The target was the epoxyqueuosine reductase QueH from Eubacteriales, an enzyme that completes the synthesis of the modified tRNA nucleoside queuosine. The site was a patch of aromatic and aliphatic side chains on its strands and a neighboring helix, bordered by charged residues. The binder was a helical miniprotein of 67 residues.

Target sequence: MSKETILVHACCATCAGYVIQKLSEDYEPFIYYYNPNIQPEDEYVKRRNELKSYTAKLNLPFYEDEPDVQNWLAAVKGLESEPERGKRCRICFQQRLKKTAQLALSLKIKRFTTTLTVSPHKNSLEIIRTGEEIAALDQRTAFLSENFKKKDGFRKTMAIALAEGFYRQNYCGCLYSLPESLRKI

Starting binder sequence: MSEIERLYREVIELIRQLEELGPDPDVAEGMRRRAERMRRAGPPAVRAARSFVATLRAMLKILRRSQ

Predicted structure:
């Protein structure tokens, strides 16, 4: 029997490597790149290109949505000084997961998830709660509530990144996670 | 007709077929805006446009299986 398609929001190749490996046991991953928060444009393009190249190597479908940078900027206006894992990050997860659910519904894909939980620097429980809340609004698609950090998931993630030679990122990609002196759009 | 214009026409037709099977009008409109930007960019966008054709065909396959 063919495996069920799952729509997977991904922020970069490093985050996606282990997630794809694990999900491929039970699903056919369809990779969705939607990250309006990633700045500057050179960083966005570098992460997009690496992920696209990796998914092509694995013969997986890949879709890059148009980044809606101005809509993201408007949504987080006034939250620039919020700490990591605070209000700004919650809005950022919500925006990306809403778009992922919208695409899943449009393609009649019954499940979606995200690579965001694999990072030790992100609040995995909050990301999962956000995905579940979004899926509850329209039960034709469900959020796969997997915390990809568990069972040594971060170590496995980094092992794949090393083996593939993935770009080593030094911040989450969000403009406001950088010191103010380094910010540019 | 140029390669980018031929690819643009193929993309628009694939989006139309997708809309018949389910995509939210806002999703389809976003895809059309992306296609129009590729068309305007001309020859430098040919590789990206071919990749987009492949993606749209994968989406159609997924939707047709759900029928």
């Amino acid at each position: 029997m063919s495996k069920e398609t799952i729509l997977v929001h991904a922020c970069c190749a490093t985050c996606a490597g282990y997630v794809i490996q694990k999900l491929s046991e039970d699903y056919e991953p369809f990779i969705y790149y939607y990250n309006p928060n990633i700045q500057p444009e050179d960083e966005y393009v570098k992460r997009r290109n690496e992920l696209k190249s990796y998914t092509a190597k694995l013969n997986l479908p890949f879709y890059e949505d148009e980044p809606d940078v101005q809509n993201w900027l408007a949504a987080v206006k006034g939250l620039e000084s919020e700490p990591e894992r605070g209000k700004r990050c919650r809005i950022c997860f919500q925006q990306r997961l809403k778009k992922t659910a919208q695409l899943a519904l449009s393609l009649k894909i019954k499940r979606f998830t995200t690579t965001l939980t694999v990072s030790p620097h992100k609040n995995s429980l909050e990301i999962i709660r956000t995905g579940e809340e979004i899926a509850a609004l329209d039960q034709r698609t469900a959020f796969l509530s997997e915390n990809f950090k568990k069972k040594d998931g971060f170590r496995k993630t980094m092992a794949i990144a090393l083996a593939e030679g993935f770009y080593r990122q030094n911040y989450c990609g969000c403009l406001y996670s950088l010191p103010e002196s380094l910010r540019k759009i | 007709m140029s390669e980018i214009e031929r690819l643009y026409r193929e993309v628009i037709e694939l989006i139309r077929q997708l809309e018949e099977l389910g995509p939210d009008p806002d999703v389809a409109e976003g895809m059309r805006r992306r296609a129009e930007r590729m068309r305007r960019a001309g020859p430098p966008a040919v590789r990206a446009a071919r990749s987009f054709v492949a993606t749209l065909r994968a989406m159609l396959k997924i939707l047709r299986r759900s029928q």

All structures and binding outcomes described here were computed by a predictive model, and none was measured.

In the starting complex, binder helix 3 lay across target Phe30, Tyr63, Leu107 and Ile109, while helix 2 presented Arg34 and Arg37 to an acidic edge formed by target Glu64 and Glu66. Each step mutated the reference, meaning the best design up to that point, and mutations were carried forward only if the variant replaced it.

## Step 1: L21F/S51T

The L21F/S51T variant was a much poorer predicted binder than the starting design. Binder Leu21, in helix 1, had only grazed target Lys108, as Ser51, in helix 3, had grazed target Lys52. The variant could not be placed reliably, and these marginal contacts did not explain the loss.

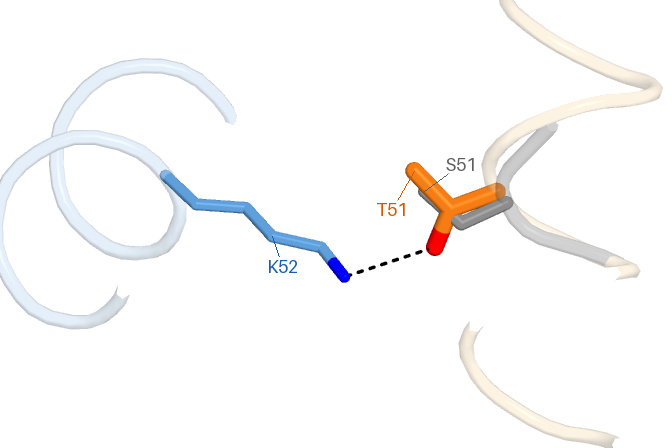
S51T beside target Lys52, with the old side chain in gray, the new one in orange and the target in blue. These views use one predicted model apiece and draw its polar contacts as dashes; the discussion ignores those that don't recur across predictions.

## Step 2: T55K

With T55K, computed binding went down sharply. Binder Thr55, in helix 3, had rested against target Phe30 and Tyr63 and hydrogen-bonded to the backbone of Phe62. No dependable binding mode emerged with lysine, possibly because a charge is costly to bury against aromatic side chains.

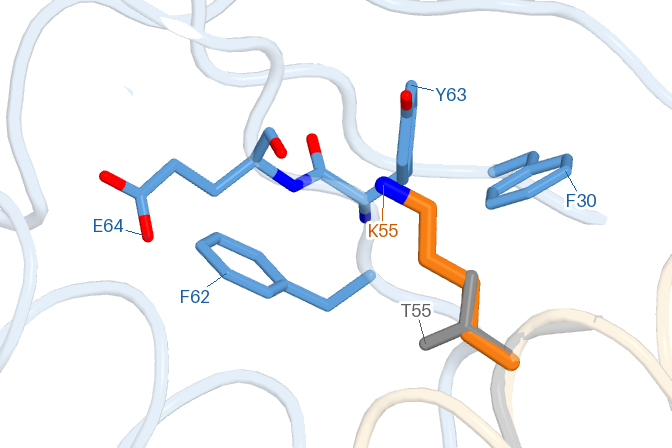
T55K, superimposed on the earlier pose, with target Phe30, Phe62, Tyr63 and Glu64.

## Step 3: S51D/S66Y

S51D/S66Y was disfavored by the calculation. Binder Asp51 gained a salt bridge to target Lys52, but Tyr66 only brushed target Lys108, against which the serine had packed. Binder Met31 also lost contact with target Tyr63. The new ion pair apparently did not offset the costs of the two mutations.

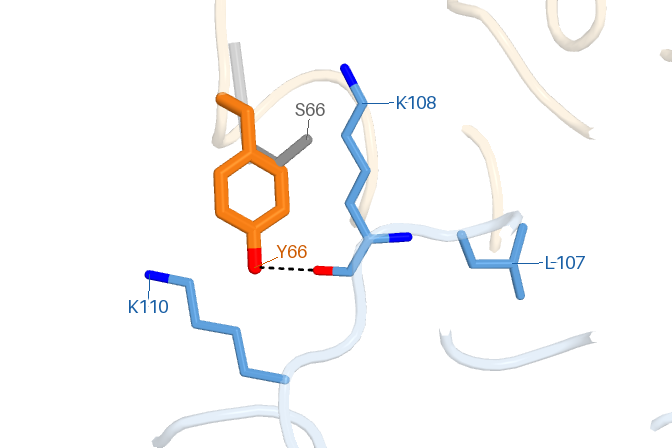
S66Y with target Leu107, Lys108 and Lys110.

## Step 4: V27L

V27L gave a much better predicted binder, which became the reference. In binder helix 2, Val27 had contacted target Gln102, whereas Leu27 lay against Leu103. The longer side chain probably reached hydrophobic surface more effectively. Binder Ile62 also gained contact with target Thr5, although binder Arg34 lost its salt bridge to target Glu64 and its packing against Glu64 and Glu66.

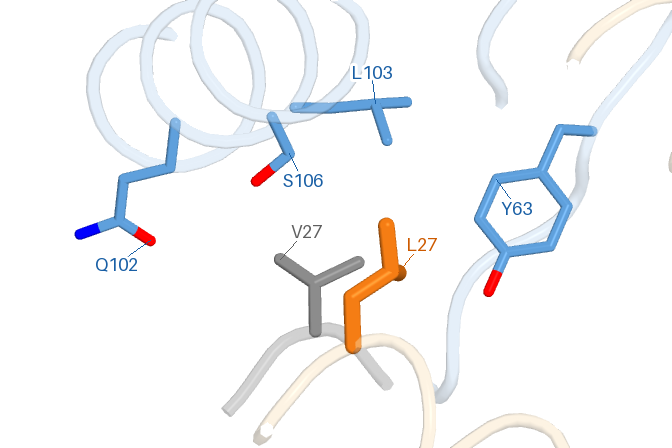
V27L among target Tyr63, Gln102, Leu103 and Ser106.

## Step 5: L21V/L27V

L21V/L27V was predicted to be very harmful. Binder position 21 stayed in marginal contact with target Lys108, while valine at 27 gave up target Leu103 and only skimmed Ser106. This agreed with the preference for leucine in step 4, though L21V may also have contributed.

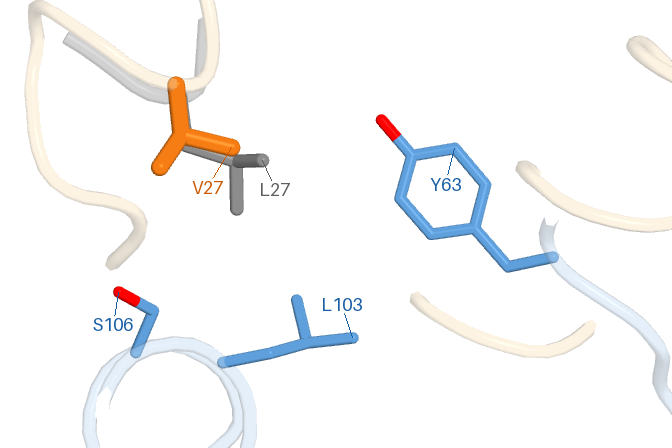
L27V with target Tyr63, Leu103 and Ser106.

## Step 6: R34Y/R37E

The R34Y/R37E pair, in helix 2, was strongly disfavored by the calculation. Binder Arg34 had hydrogen-bonded to the backbone of target Glu64, and Arg37 had formed a salt bridge with target Glu66. Tyr34 merely grazed target Lys52, Glu37 had no persistent partner, and binder Ser51 lost a hydrogen bond to Lys52. Replacing two positive charges with a ring and an acid probably suited this acidic edge poorly.

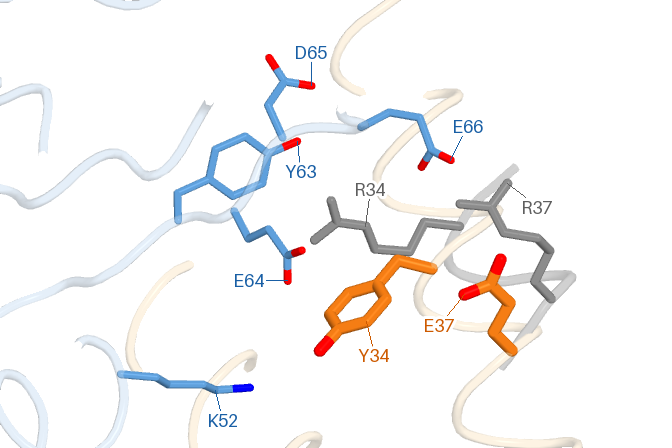
R34Y/R37E with target Lys52, Tyr63, Glu64, Asp65 and Glu66.

## Step 7: S66D

On introducing S66D, computed binding went down. Binder Ser66, at the end of helix 3, lightly touched target Lys108 in the reference, whereas aspartate made no stable contact. An opposite charge nearby was thus not enough to produce a salt bridge.

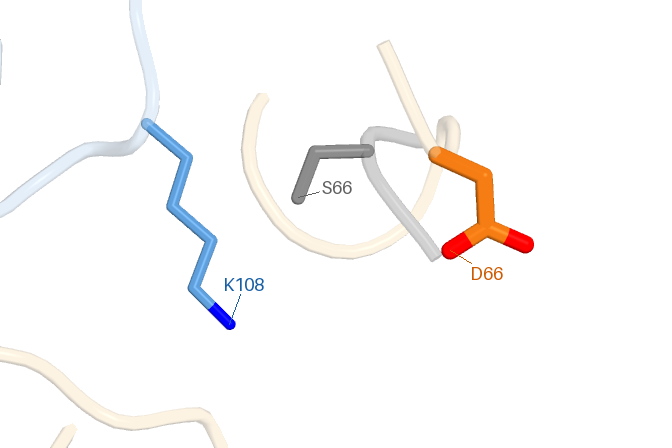
S66D beside target Lys108.

## Step 8: M1S/L27E

M1S/L27E yielded a poorer predicted binder. The binder's first residue had no lasting target contact in either form. Glu27 hydrogen-bonded to target Ser106 in place of the leucine's contact with Leu103, suggesting that a polar bond was an inadequate substitute for nonpolar packing here.

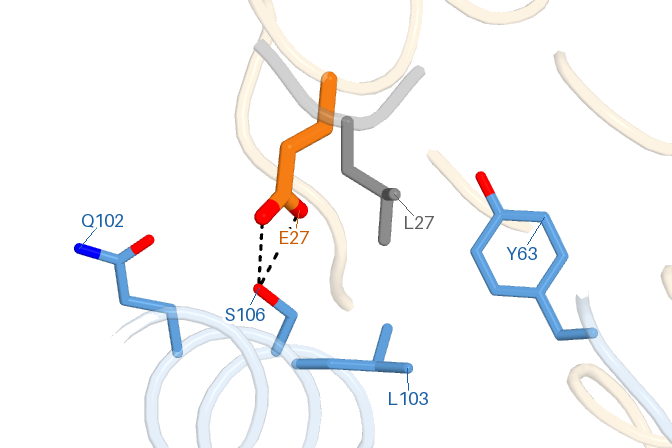
L27E with target Tyr63, Gln102, Leu103 and Ser106.

## Step 9: M31L/S66A

M31L/S66A was predicted to be helpful, and both mutations joined V27L in the reference. Two glancing contacts became firmer: binder Leu31, in helix 2, settled against target Tyr63, and Ala66 against target Lys108. Binder Asp24 also gained packing and a hydrogen bond with target Ser106. Leucine is less flexible than methionine and alanine favors helices more than serine does, so either mutation could have helped.

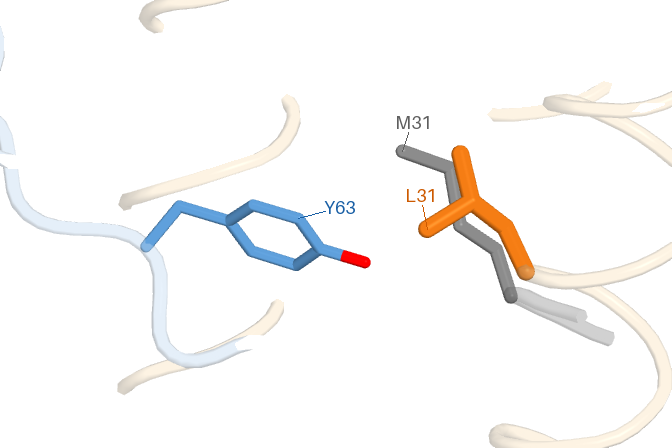
M31L beside target Tyr63.

## Step 10: T55F/M59F

After T55F/M59F, computed binding fell steeply. Binder Thr55 had contacted target Tyr63 and the Phe62 backbone, while Met59, one turn along helix 3, had spanned target Phe30, Tyr63 and Leu107. The variant had no well-defined placement, perhaps because two rigid rings crowded the center of the interface.

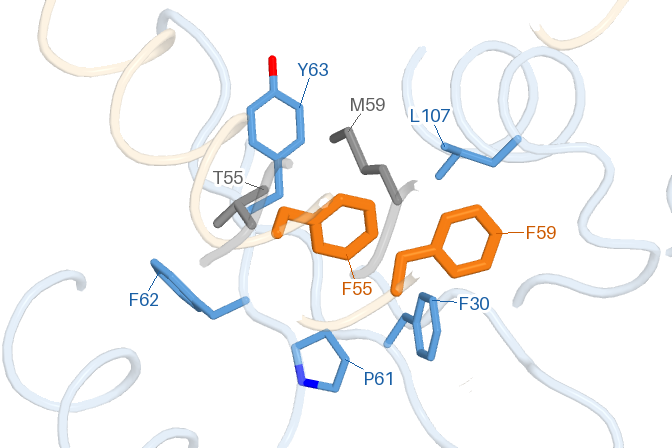
T55F/M59F with target Phe30, Pro61, Phe62, Tyr63 and Leu107.

## Step 11: D24Y

D24Y made the design a far poorer predicted binder. Asp24, in the binder loop before helix 2, had leaned on target Ser106 and hydrogen-bonded to it. With tyrosine the arrangement of the complex became uncertain, suggesting that a short polar side chain mattered for this contact or for the shape of the loop.

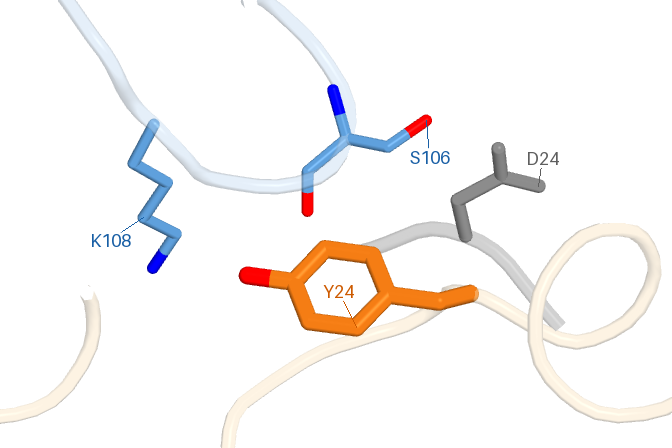
D24Y, overlaid on the earlier pose, with target Ser106 and Lys108.

## Step 12: L27H/R37N

L27H/R37N was heavily disfavored by the calculation. Binder His27 only skimmed target Tyr63, Leu103 and Ser106, and the short, neutral Asn37 could not maintain the salt bridge to target Glu66. Binder Asp24 also lost its packing against Ser106. New contacts from binder Arg34 to Tyr63 and Glu66 apparently did not compensate.

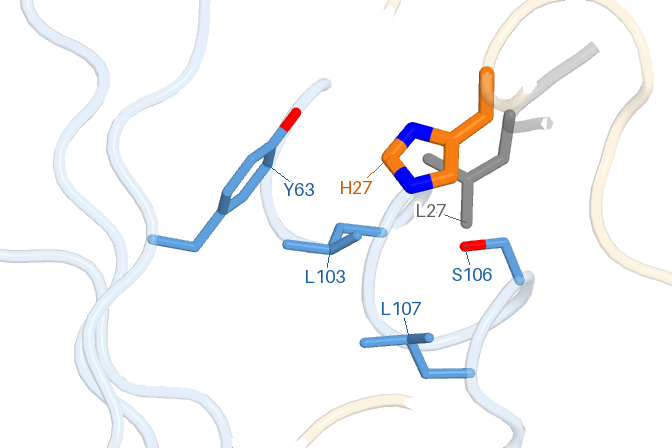
L27H among target Tyr63, Leu103, Ser106 and Leu107.

## Step 13: R34N/M59T

R34N/M59T was predicted to be severely harmful, and no reliable complex was obtained. Binder Arg34 had reached the backbone of target Glu64, and Met59 had covered target Phe30, Tyr63 and Leu107. Both replacements were shorter and may have fallen short of these partners, but their effects could not be separated.

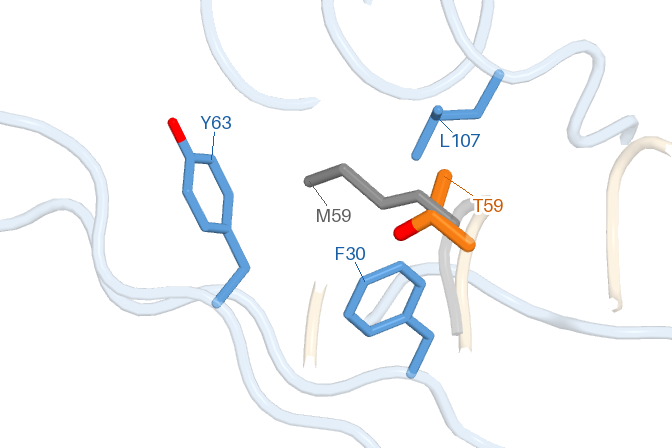
M59T, placed on the earlier pose, with target Phe30, Tyr63 and Leu107.

## Step 14: I62L

With I62L, computed binding went down substantially. Leucine at this position in binder helix 3 contacted target Thr5, Phe30 and Ile109, just as isoleucine had. The contacts therefore did not explain the result, although the different branching may have altered the fit.

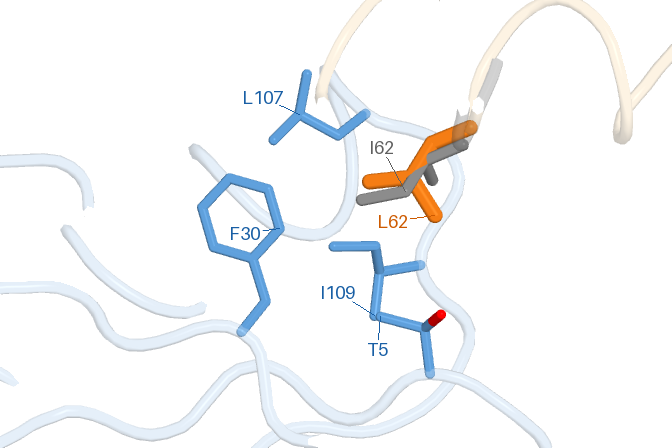
I62L among target Thr5, Phe30, Leu107 and Ile109.

## Step 15: T55M

T55M was predicted to be harmless, but brought no clear gain and was not retained. Binder Met55 stayed against target Tyr63 without the hydrogen bond to the Phe62 backbone. That bond thus appeared dispensable, and length alone seemed unlikely to explain the result for lysine in step 2.

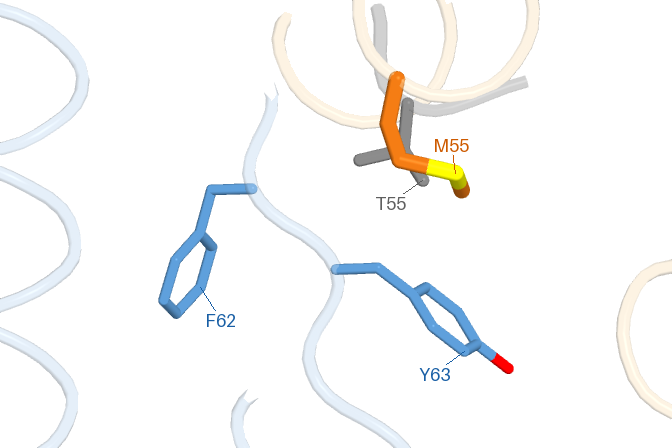
T55M beside target Phe62 and Tyr63.

## Step 16: L31A/R65P

The L31A/R65P variant was a much poorer predicted binder. Binder Ala31 no longer reached target Tyr63, and Pro65 lost the arginine's salt bridge to target Glu28 and hydrogen bond to the Lys3 backbone. Proline may also have distorted the end of helix 3, where binder Ala66 lost its packing against target Lys108.

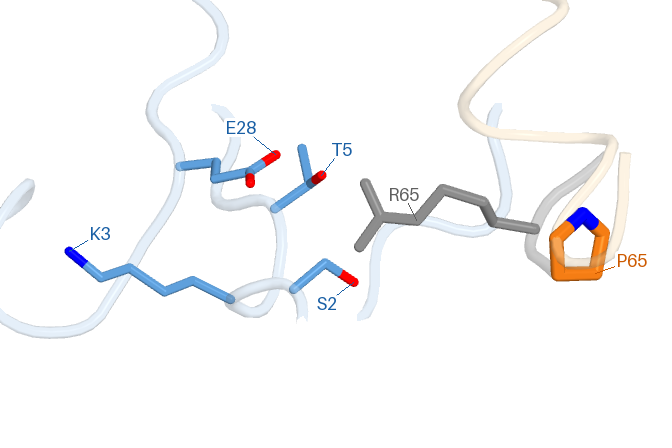
R65P with target Ser2, Lys3, Thr5 and Glu28.

## Step 17: R37W/S51W

For R37W/S51W, computed binding dropped markedly. Binder Trp51 lay against target Lys52, Ala56 and Phe62 but lacked the serine's hydrogen bond to Lys52. Trp37 lost the salt bridge to target Glu66, which paired with binder Arg33 instead. The added packing seemingly did not make up for the original polar interactions.

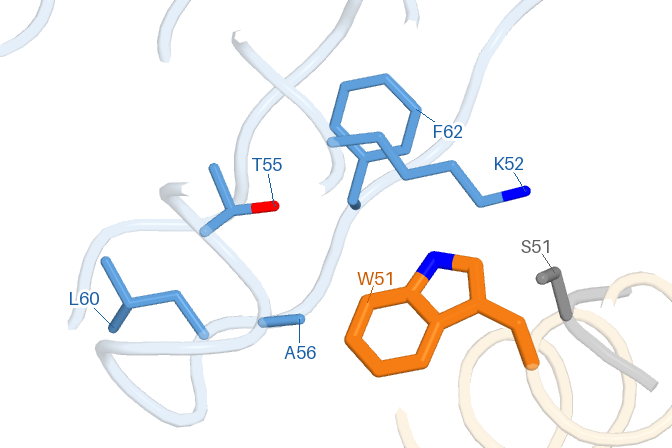
S51W with target Lys52, Ala56, Leu60 and Phe62.

## Step 18: P23F/T55A

P23F/T55A was favored by the calculation and became the reference. In the binder loop, Pro23 had contacted target Ser106 and Lys108, whereas Phe23 covered Leu103, Ser106 and Leu107. Binder Ala55 kept the contact with target Tyr63 but lost the bond to the Phe62 backbone. Binder Leu27 shifted from target Leu103 to Gln102, Asp24 now held Ser106 through a backbone hydrogen bond alone, and Arg34 gained a hydrogen bond to Tyr63. Covering two leucines with a ring plausibly helped, but neither mutation was tested alone.

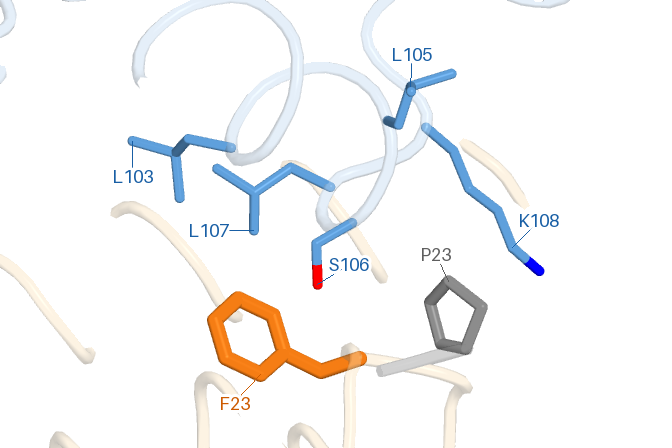
P23F among target Leu103, Ser106, Leu107 and Lys108.

## Final design and target preferences

The best design carried P23F/V27L/M31L/T55A/S66A. It was a far better predicted binder than the start, and its interface was modelled with confidence.

Final binder sequence: MSEIERLYREVIELIRQLEELGFDPDLAEGLRRRAERMRRAGPPAVRAARSFVAALRAMLKILRRAQ

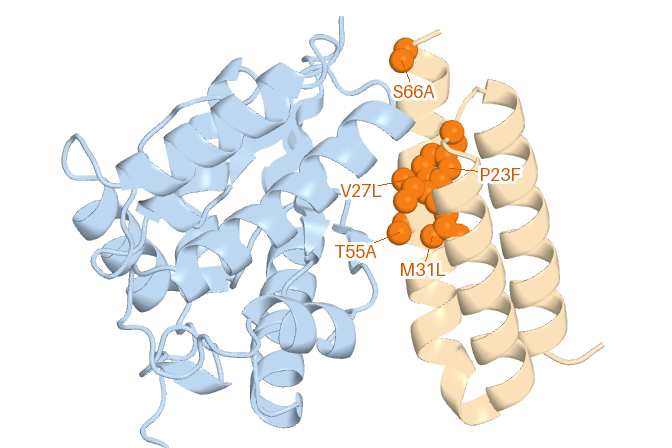
The final complex, with the target in pale blue, the binder in pale orange and side chains that differ from the start as orange spheres.

The predictions favored a nonpolar face on binder helix 3, with Phe52, Met59, Ile62 and Leu63 covering target Phe30, Tyr63, Leu107 and Ile109. Isoleucine was strongly preferred to leucine at binder position 62. Position 55 accepted threonine, methionine or, alongside Phe23, alanine. Near the target helix bearing Gln102 to Leu107, the favored binder residues were leucine at 27, the clearest single gain, and aspartate at 24. Phe23, Leu31 and Ala66 added nonpolar packing, each supported only as part of a pair.

Around this core, the predictions favored keeping binder Arg34 and Arg37 opposite target Glu64 and Glu66, Arg65 opposite target Glu28, and Ser51 beside target Lys52. They argued against lysine at binder position 55, tyrosine at 24 and aspartate at 66. Also disfavored were combinations that removed these arginines, replaced Met59 or Ser51, or put a shorter or polar side chain at 27.